Engineer: A helical threonine, surrounded by binder side chains, marks the site on our target, a DNA ligase D 3'-phosphoesterase domain-containing protein from Nocardioides. The binder is a nanobody, numbered sequentially along its chain.

Target sequence: MSASIFVVQRHRATTLHFDLRLEVDGVLASWAVPKEPSTDPQVKRLAVQVDDHELAHATYEDENKSIWDHGTYDSLTEPDAATAIAAGHLKFELHGARLTGVFALTRTRMNGDPKNWILVKVSGHGG

Starting nanobody: EVQLVESGGGLVQPGGSLTLSCAASGFTVSDYTMAWYRQAPGKKRELVAAILRRGWILYMDSVKGRFTISRDNAKNSVYLQMNSLRAEDTAVYYCARMSREKPKPDSWGQGTLVTVSS

This is the structural model for those sequences.
């Protein structure tokens, strides 16, 4: 099985944020993360789901957007990442230069907005 | 004034190897993300590999472990080493410069045909 890619883009828009993108079925499932992603299991990050992007967008940089991290990921939630994201919970392992180890994205029930997720590093595993 | 000239395509047997080259002029390759795309008959042109300005590298899943993109800044050139070739790798391969203003290529080469067949 070929590992899928991930990228995190640092983006200076109206406010600084980070775009987390995971390759799923040939497109980039995407979340805007207002604060820098962390490998500290005690840190929880809001991740706001946005529209999928074309795969080539993973390489995009301009004066306000740069590649902060990139690599591959493995879905740890069966049967696949697409189904897990639709169900609102994805556990996955990142193999990046900055982000390594097991993470989870979970849709929150707070606020009633289905685009809000929490990104967290899962404790008890290296990296 | 910007030109990308691919070379190295040809006929090769399954399991074989081939090196594609892309000579760039009119700009410095290290100032841009450079990419290889391919287009098989009846299919959309798809990203194969990219090398970012800082040297980070991205591959599509189906070529990972078999293809290697590299850049030679002194020769202002980008390469795609293709190993363990399969019939499904048959396509016209294009060198592309990725735009720094829009999330898409802004320059393309003419393409070089790679045919993987017995």
């Amino acid at each position: 099985m070929s590992a899928s890619i991930f990228v995190v883009q640092r983006h200076r828009a109206t406010t600084l944020h980070f775009d987390l993108r995971l390759e799923v079925d040939g497109v980039l499932a995407s979340w805007a993360v207002p604060k820098e992603p962390s490998t500290d299991p005690q840190v929880k990050r809001l991740a706001v789901q946005v529209d999928d992007h074309e795969l080539a967008h993973a390489t995009y940089e301009d004066e306000n957007k740069s590649i902060w991290d990139h690599g591959t990921y493995d879905s740890l939630t069966e049967p696949d990442a697409a189904t897990a994201i639709a169900a609102g919970h994805l556990k996955f392992e990142l193999h990046g230069a900055r982000l390594t180890g097991v993470f989870a994205l979970t849709r929150t029930r707070m606020n009633g907005d289905p685009k809000n997720w929490i990104l967290v590093k899962v404790s008890g595993h290296g990296g | 004034e910007v030109q990308l000239v691919e070379s190295g395509g040809g006929l090769v047997q399954p399991g074989g190897s081939l090196t594609l080259s892309c000579a760039a002029s009119g700009f410095t390759v290290s100032d841009y993300t450079m990419a290889w795309y391919r287009q098989a008959p009846g299919k959309k042109r798809e990203l194969v590999a990219a090398i970012l300005r800082r040297g980070w590298i991205l591959y599509m899943d189906s070529v990972k472990g078999r293809f290697t993109i590299s850049r030679d800044n002194a020769k202002n050139s980008v390469y795609l080493q293709m190993n363990s070739l399969r019939a499904e790798d048959t396509a016209v391969y294009y060198c592309a410069r990725m735009s720094r203003e829009k999330p898409k290529p802004d320059s393309w080469g003419q393409g070089t045909l790679v045919t993987v067949s017995s």

Analyst: The structures here are computed rather than measured, as is every verdict on whether an edit helps, harms or leaves binding alone. At the start, that threonine, Thr59, lies against the binder's Thr33, Leu52 and Leu58, while CDR3 meets the target's Tyr60. Each candidate is built on the incumbent, the best design so far, and compared with it.

Engineer: What does W56E do in CDR2?

Analyst: The modelled interaction gets much weaker. The binder's Trp56 rests against the target's Ile67 and His70, but with glutamate the complex cannot be placed reliably. A short, charged side chain probably cannot replace that broad ring.

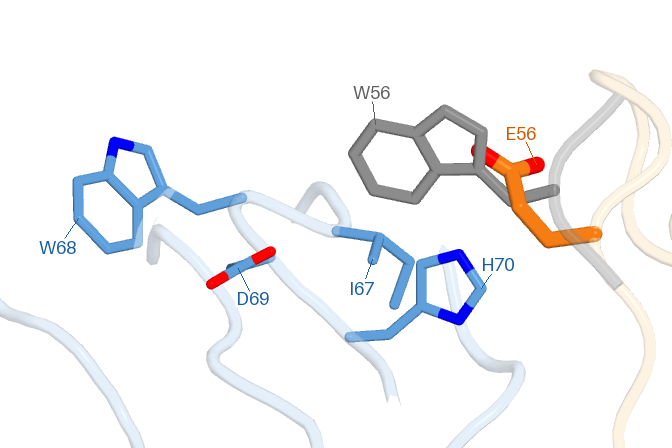
W56E near target Ile67, Trp68, Asp69 and His70, with the old side chain gray, the new one orange and target residues blue. Here and below, any dashes link polar atoms that lie close in one sampled model; the discussion ignores those that don't recur across predictions.

Engineer: And W56L?

Analyst: Predicted binding is again far weaker, with no dependable arrangement of the two proteins. Leucine is nonpolar, so hydrophobicity alone seems insufficient at the target's Ile67 and His70. Tryptophan stays.

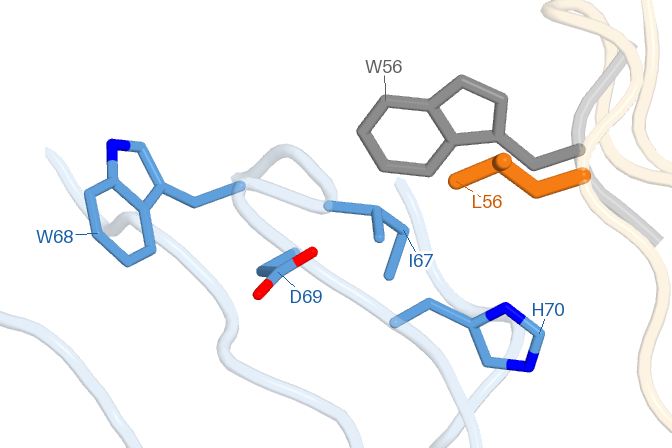
W56L beside the target stretch from Ile67 to His70.

Engineer: How does Y59M in CDR2 fare?

Analyst: The modelled interaction is about unchanged, and the incumbent stands. Neither the binder's Tyr59 nor its replacement keeps a steady contact with the target, which may explain the tolerance.

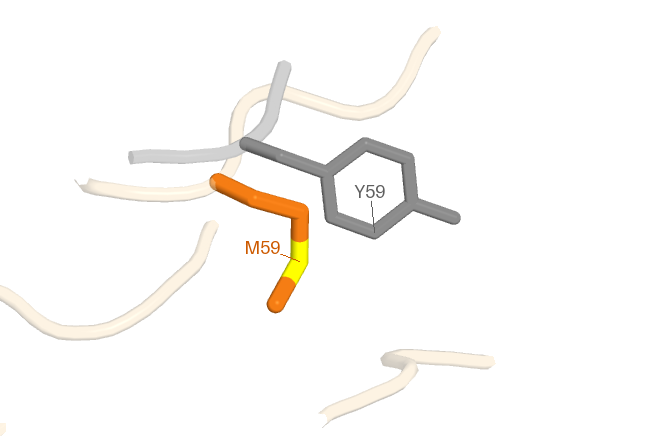
Y59M, with no target residue near enough to draw.

Engineer: What about E101Y in CDR3?

Analyst: This candidate's predicted interaction is weaker, so it is dropped. The binder's Glu101 has a backbone hydrogen bond to the target's Tyr60, whereas tyrosine leaves the docking uncertain. A backbone bond need not depend on the side chain, so the ring may be disturbing the loop's shape.

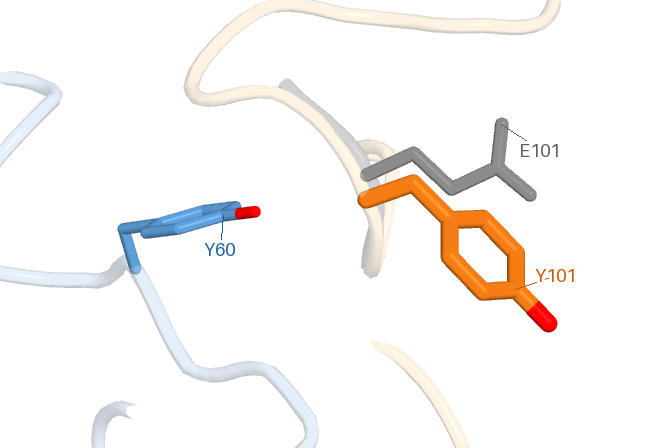
E101Y next to target Tyr60.

Engineer: What happens with I57M in CDR2?

Analyst: The modelled interaction gets stronger, and this candidate becomes the incumbent. Neither isoleucine nor methionine touches the target consistently here, so the contacts do not explain the gain.

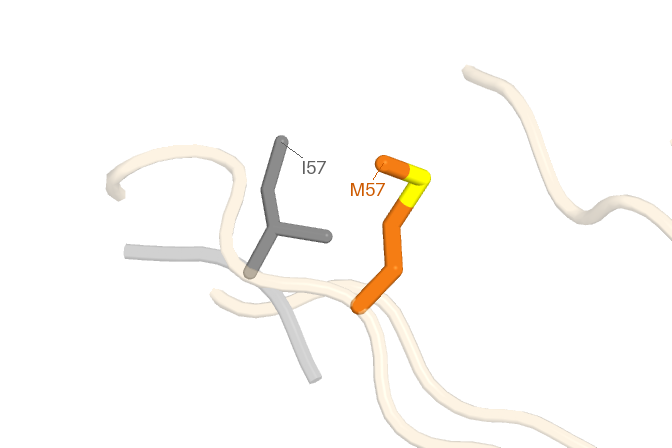
I57M in close-up, with no target residue in drawing range.

Engineer: With Met57 carried forward, what does S99T do in CDR3?

Analyst: It weakens the computed interaction sharply and is not kept. The binder's Ser99 only grazes the target's Tyr60 and Glu61, yet threonine gives no trustworthy binding geometry. The loop may lack room for even an added methyl group.

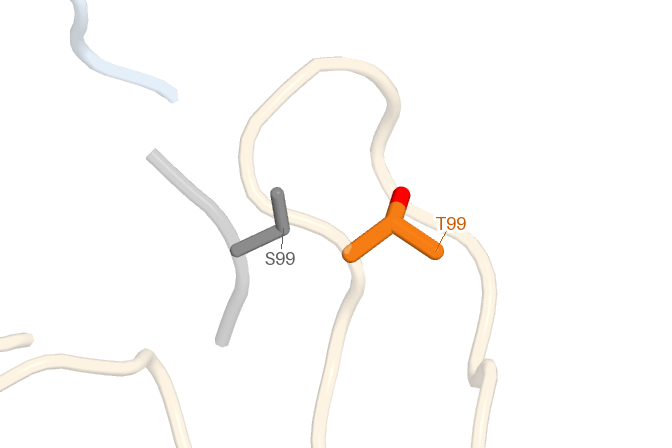
S99T, with no target residue close enough to show.

Engineer: And E101F?

Analyst: Predicted binding falls a long way, so glutamate stays. Where the binder had its backbone bond to the target's Tyr60, there is now no reliable complex. As with tyrosine, either the added ring or the lost charge could be responsible.

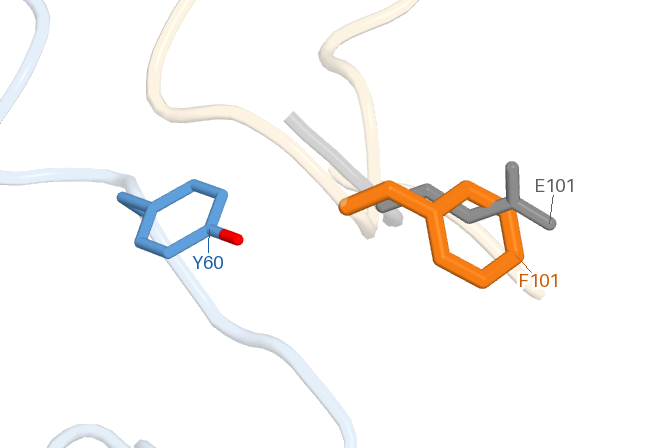
E101F alongside target Tyr60.

Engineer: What comes of R100Y, also in CDR3?

Analyst: A much weaker modelled interaction, leaving the incumbent in place. The binder's Arg100 lightly brushes the target's Tyr60, Glu61 and Asp62, and with tyrosine the nanobody's placement becomes doubtful. Positive charge plausibly suits this acidic loop even without close contact.

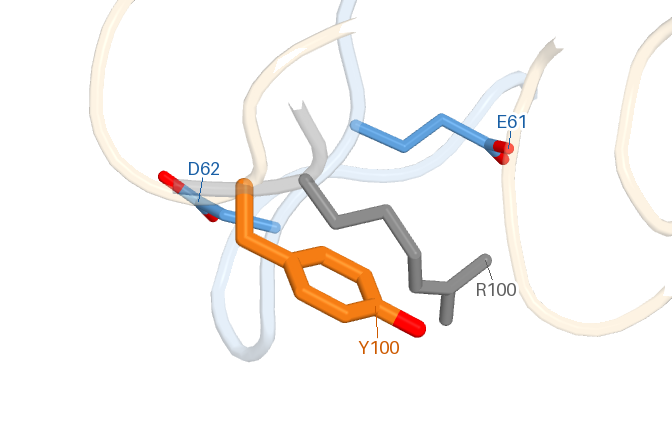
R100Y with target Glu61 and Asp62.

Engineer: How about L58V in CDR2?

Analyst: The predicted interaction holds about level, and the edit is not adopted. In the incumbent, Leu58 lies against the target's Ile5 and Leu55. Valine keeps both and adds Thr59, while the binder's Trp56 reaches the target's Val7. Extra contacts evidently need not add up to a better design.

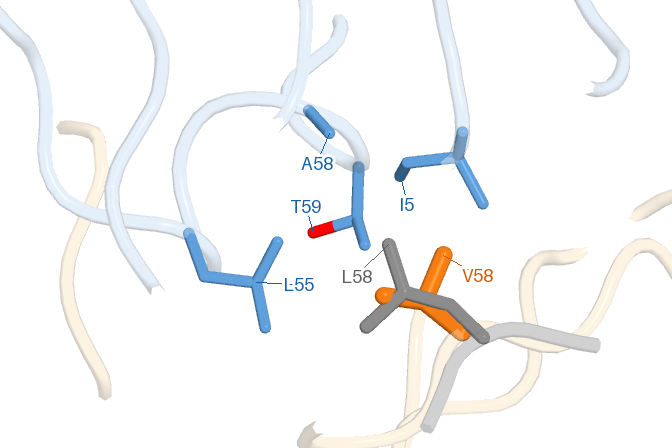
L58V among target Ile5, Leu55, Ala58 and Thr59.

Engineer: And L58I?

Analyst: Here the modelled interaction strengthens, giving a new incumbent with both I57M and L58I. Isoleucine keeps the target's Ile5 and trades Leu55 for Thr59, and the binder's Trp56 again meets the target's Val7. Valine brings those contacts too, so they cannot be the whole explanation. Isoleucine may fit better by combining valine's branching near the backbone with leucine's volume.

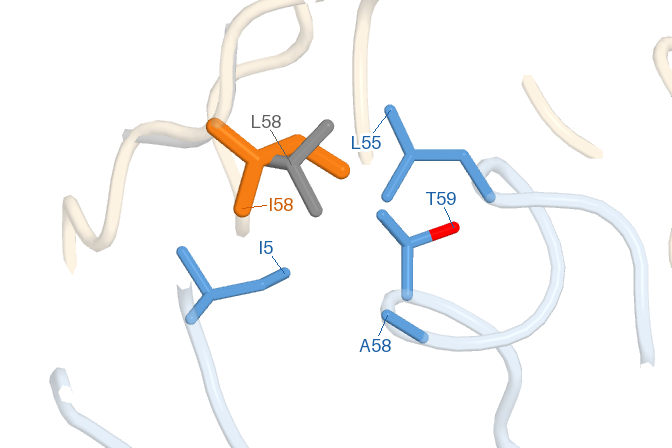
L58I amid target Ile5, Leu55, Ala58 and Thr59.

Engineer: What does E101W do to that design?

Analyst: It makes the computed interaction far weaker and is discarded. The backbone bond to the target's Tyr60 gives way to an uncertain complex, adding to the evidence that aromatic side chains suit this CDR3 position poorly.

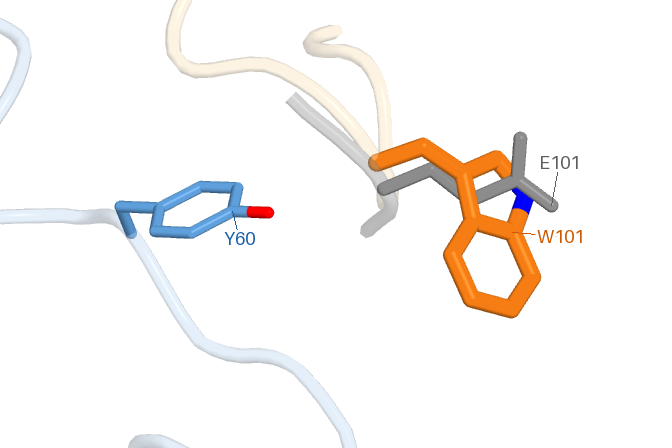
E101W near target Tyr60.

Engineer: What about T33N in CDR1?

Analyst: Binding is predicted to weaken, so threonine remains. The binder's Thr33 sits against the target's Thr59, whereas asparagine hydrogen-bonds to that residue's backbone. The binder's Ile58 also picks up the target's Leu55. The new bond may not repay the lost packing and the cost of stripping water from an amide.

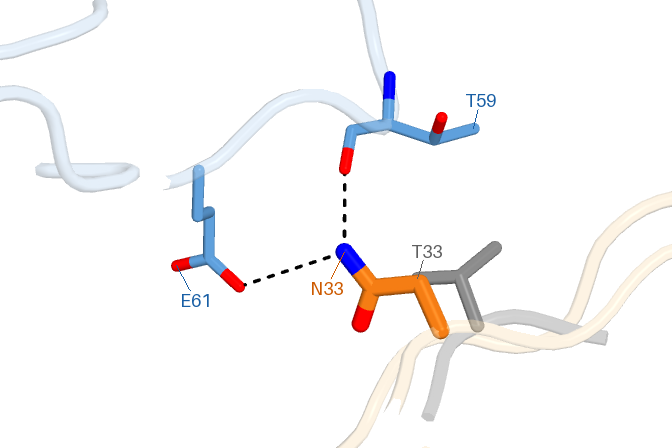
T33N beside target Thr59 and Glu61.

Engineer: How does L52H in CDR2 turn out?

Analyst: The modelled interaction gets stronger, and the edit joins the incumbent. Histidine preserves leucine's packing against the target's Thr59 and adds a hydrogen bond to Glu61. Nearby, the binder's Ile58 gains the target's Leu55, and the binder's Trp56 shifts off the target's Ile5, Val7 and Ala58 onto Thr59. A ring that can both pack and donate a hydrogen bond seems suited to this spot, though the rearrangement may also contribute.

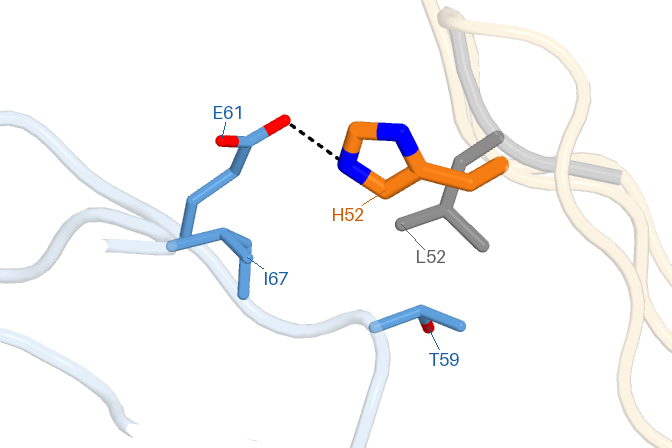
L52H with target Thr59, Glu61 and Ile67.

Engineer: And S99N in CDR3?

Analyst: This candidate is far weaker in the prediction, so serine stays. Asparagine retains a faint contact with the target's Tyr60 and loses the one with Glu61. That hardly explains so large a drop, but together with S99T it suggests the loop needs a small residue here.

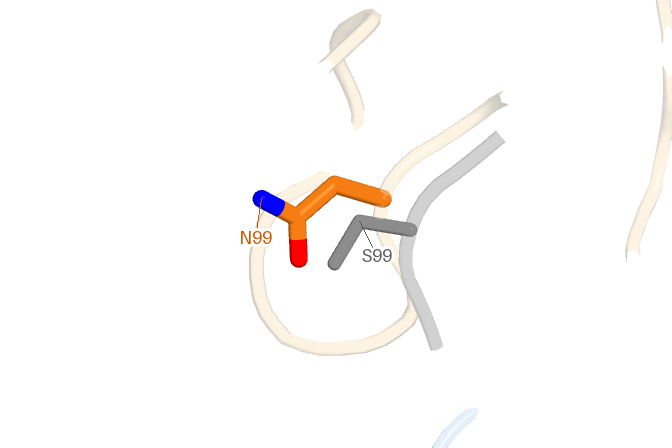
S99N, with no target residue near enough to appear.

Engineer: What does W56Y do?

Analyst: The modelled interaction weakens, and the incumbent stands. Its Trp56 now lies against the target's Thr59, Ile67 and His70 and hydrogen-bonds to His70. Tyrosine keeps those neighbours but bonds to the backbone of the target's Ala58 instead, while the binder's His52 gains the target's Ile67. An aromatic ring appears to preserve the docking, with tryptophan's larger surface or its bond to His70 perhaps supplying the rest.

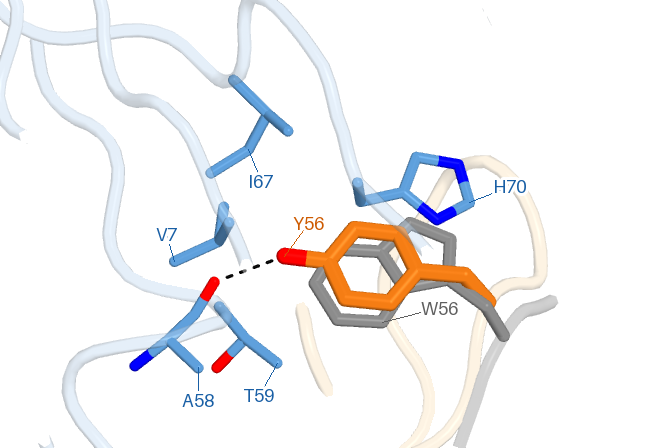
W56Y among target Val7, Ala58, Thr59, Ile67 and His70.

Engineer: And E101D?

Analyst: Predicted binding stays much the same, so the incumbent keeps glutamate. Aspartate maintains the backbone bond to the target's Tyr60. Set against the aromatic candidates, this suggests that negative charge or modest bulk matters more than exact length.

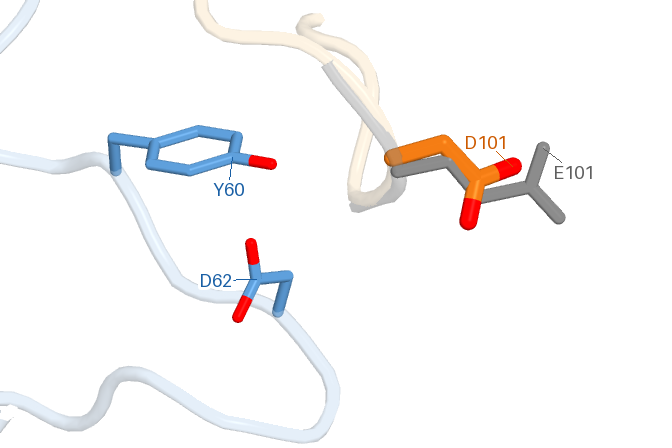
E101D near target Tyr60 and Asp62.

Engineer: Which design is best overall?

Analyst: The one carrying L52H, I57M and L58I. Its modelled interaction is far stronger than the starting nanobody's, and its interface is predicted with confidence.

Final nanobody: EVQLVESGGGLVQPGGSLTLSCAASGFTVSDYTMAWYRQAPGKKRELVAAIHRRGWMIYMDSVKGRFTISRDNAKNSVYLQMNSLRAEDTAVYYCARMSREKPKPDSWGQGTLVTVSS

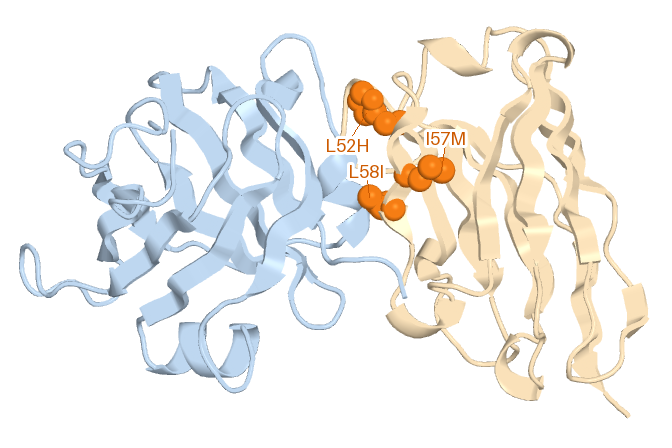
The whole final complex, with the target pale blue, the binder pale orange and the side chains changed by L52H, I57M and L58I as orange spheres.

Engineer: What does this target want from a binder?

Analyst: The predictions favor close packing around the target's Thr59, largely from CDR2. On the binder, that means tryptophan at 56 to cover the target's Ile67 and His70, isoleucine at 58 for the nonpolar patch at Ile5 and Leu55, and histidine at 52 to bond with Glu61. Threonine suits binder position 33, and methionine is favored at 57 for reasons the contacts leave open.

Around this core, the binder's Arg53 and Lys64 form salt bridges with the target's Glu61 and Glu23 respectively, and its Leu47 meets the target's Leu55 and Ala56, though no candidate tests those binder positions. CDR3 holds the target's Tyr60 through backbone bonds from Glu101 and Lys102 and packing from Pro103. In that loop, the predictions favor a small serine at 99, arginine at 100 and either acidic residue at 101.

They argue against shrinking the binder's Trp56, enlarging its Ser99, or placing asparagine at 33, tyrosine at 100 or an aromatic ring at 101.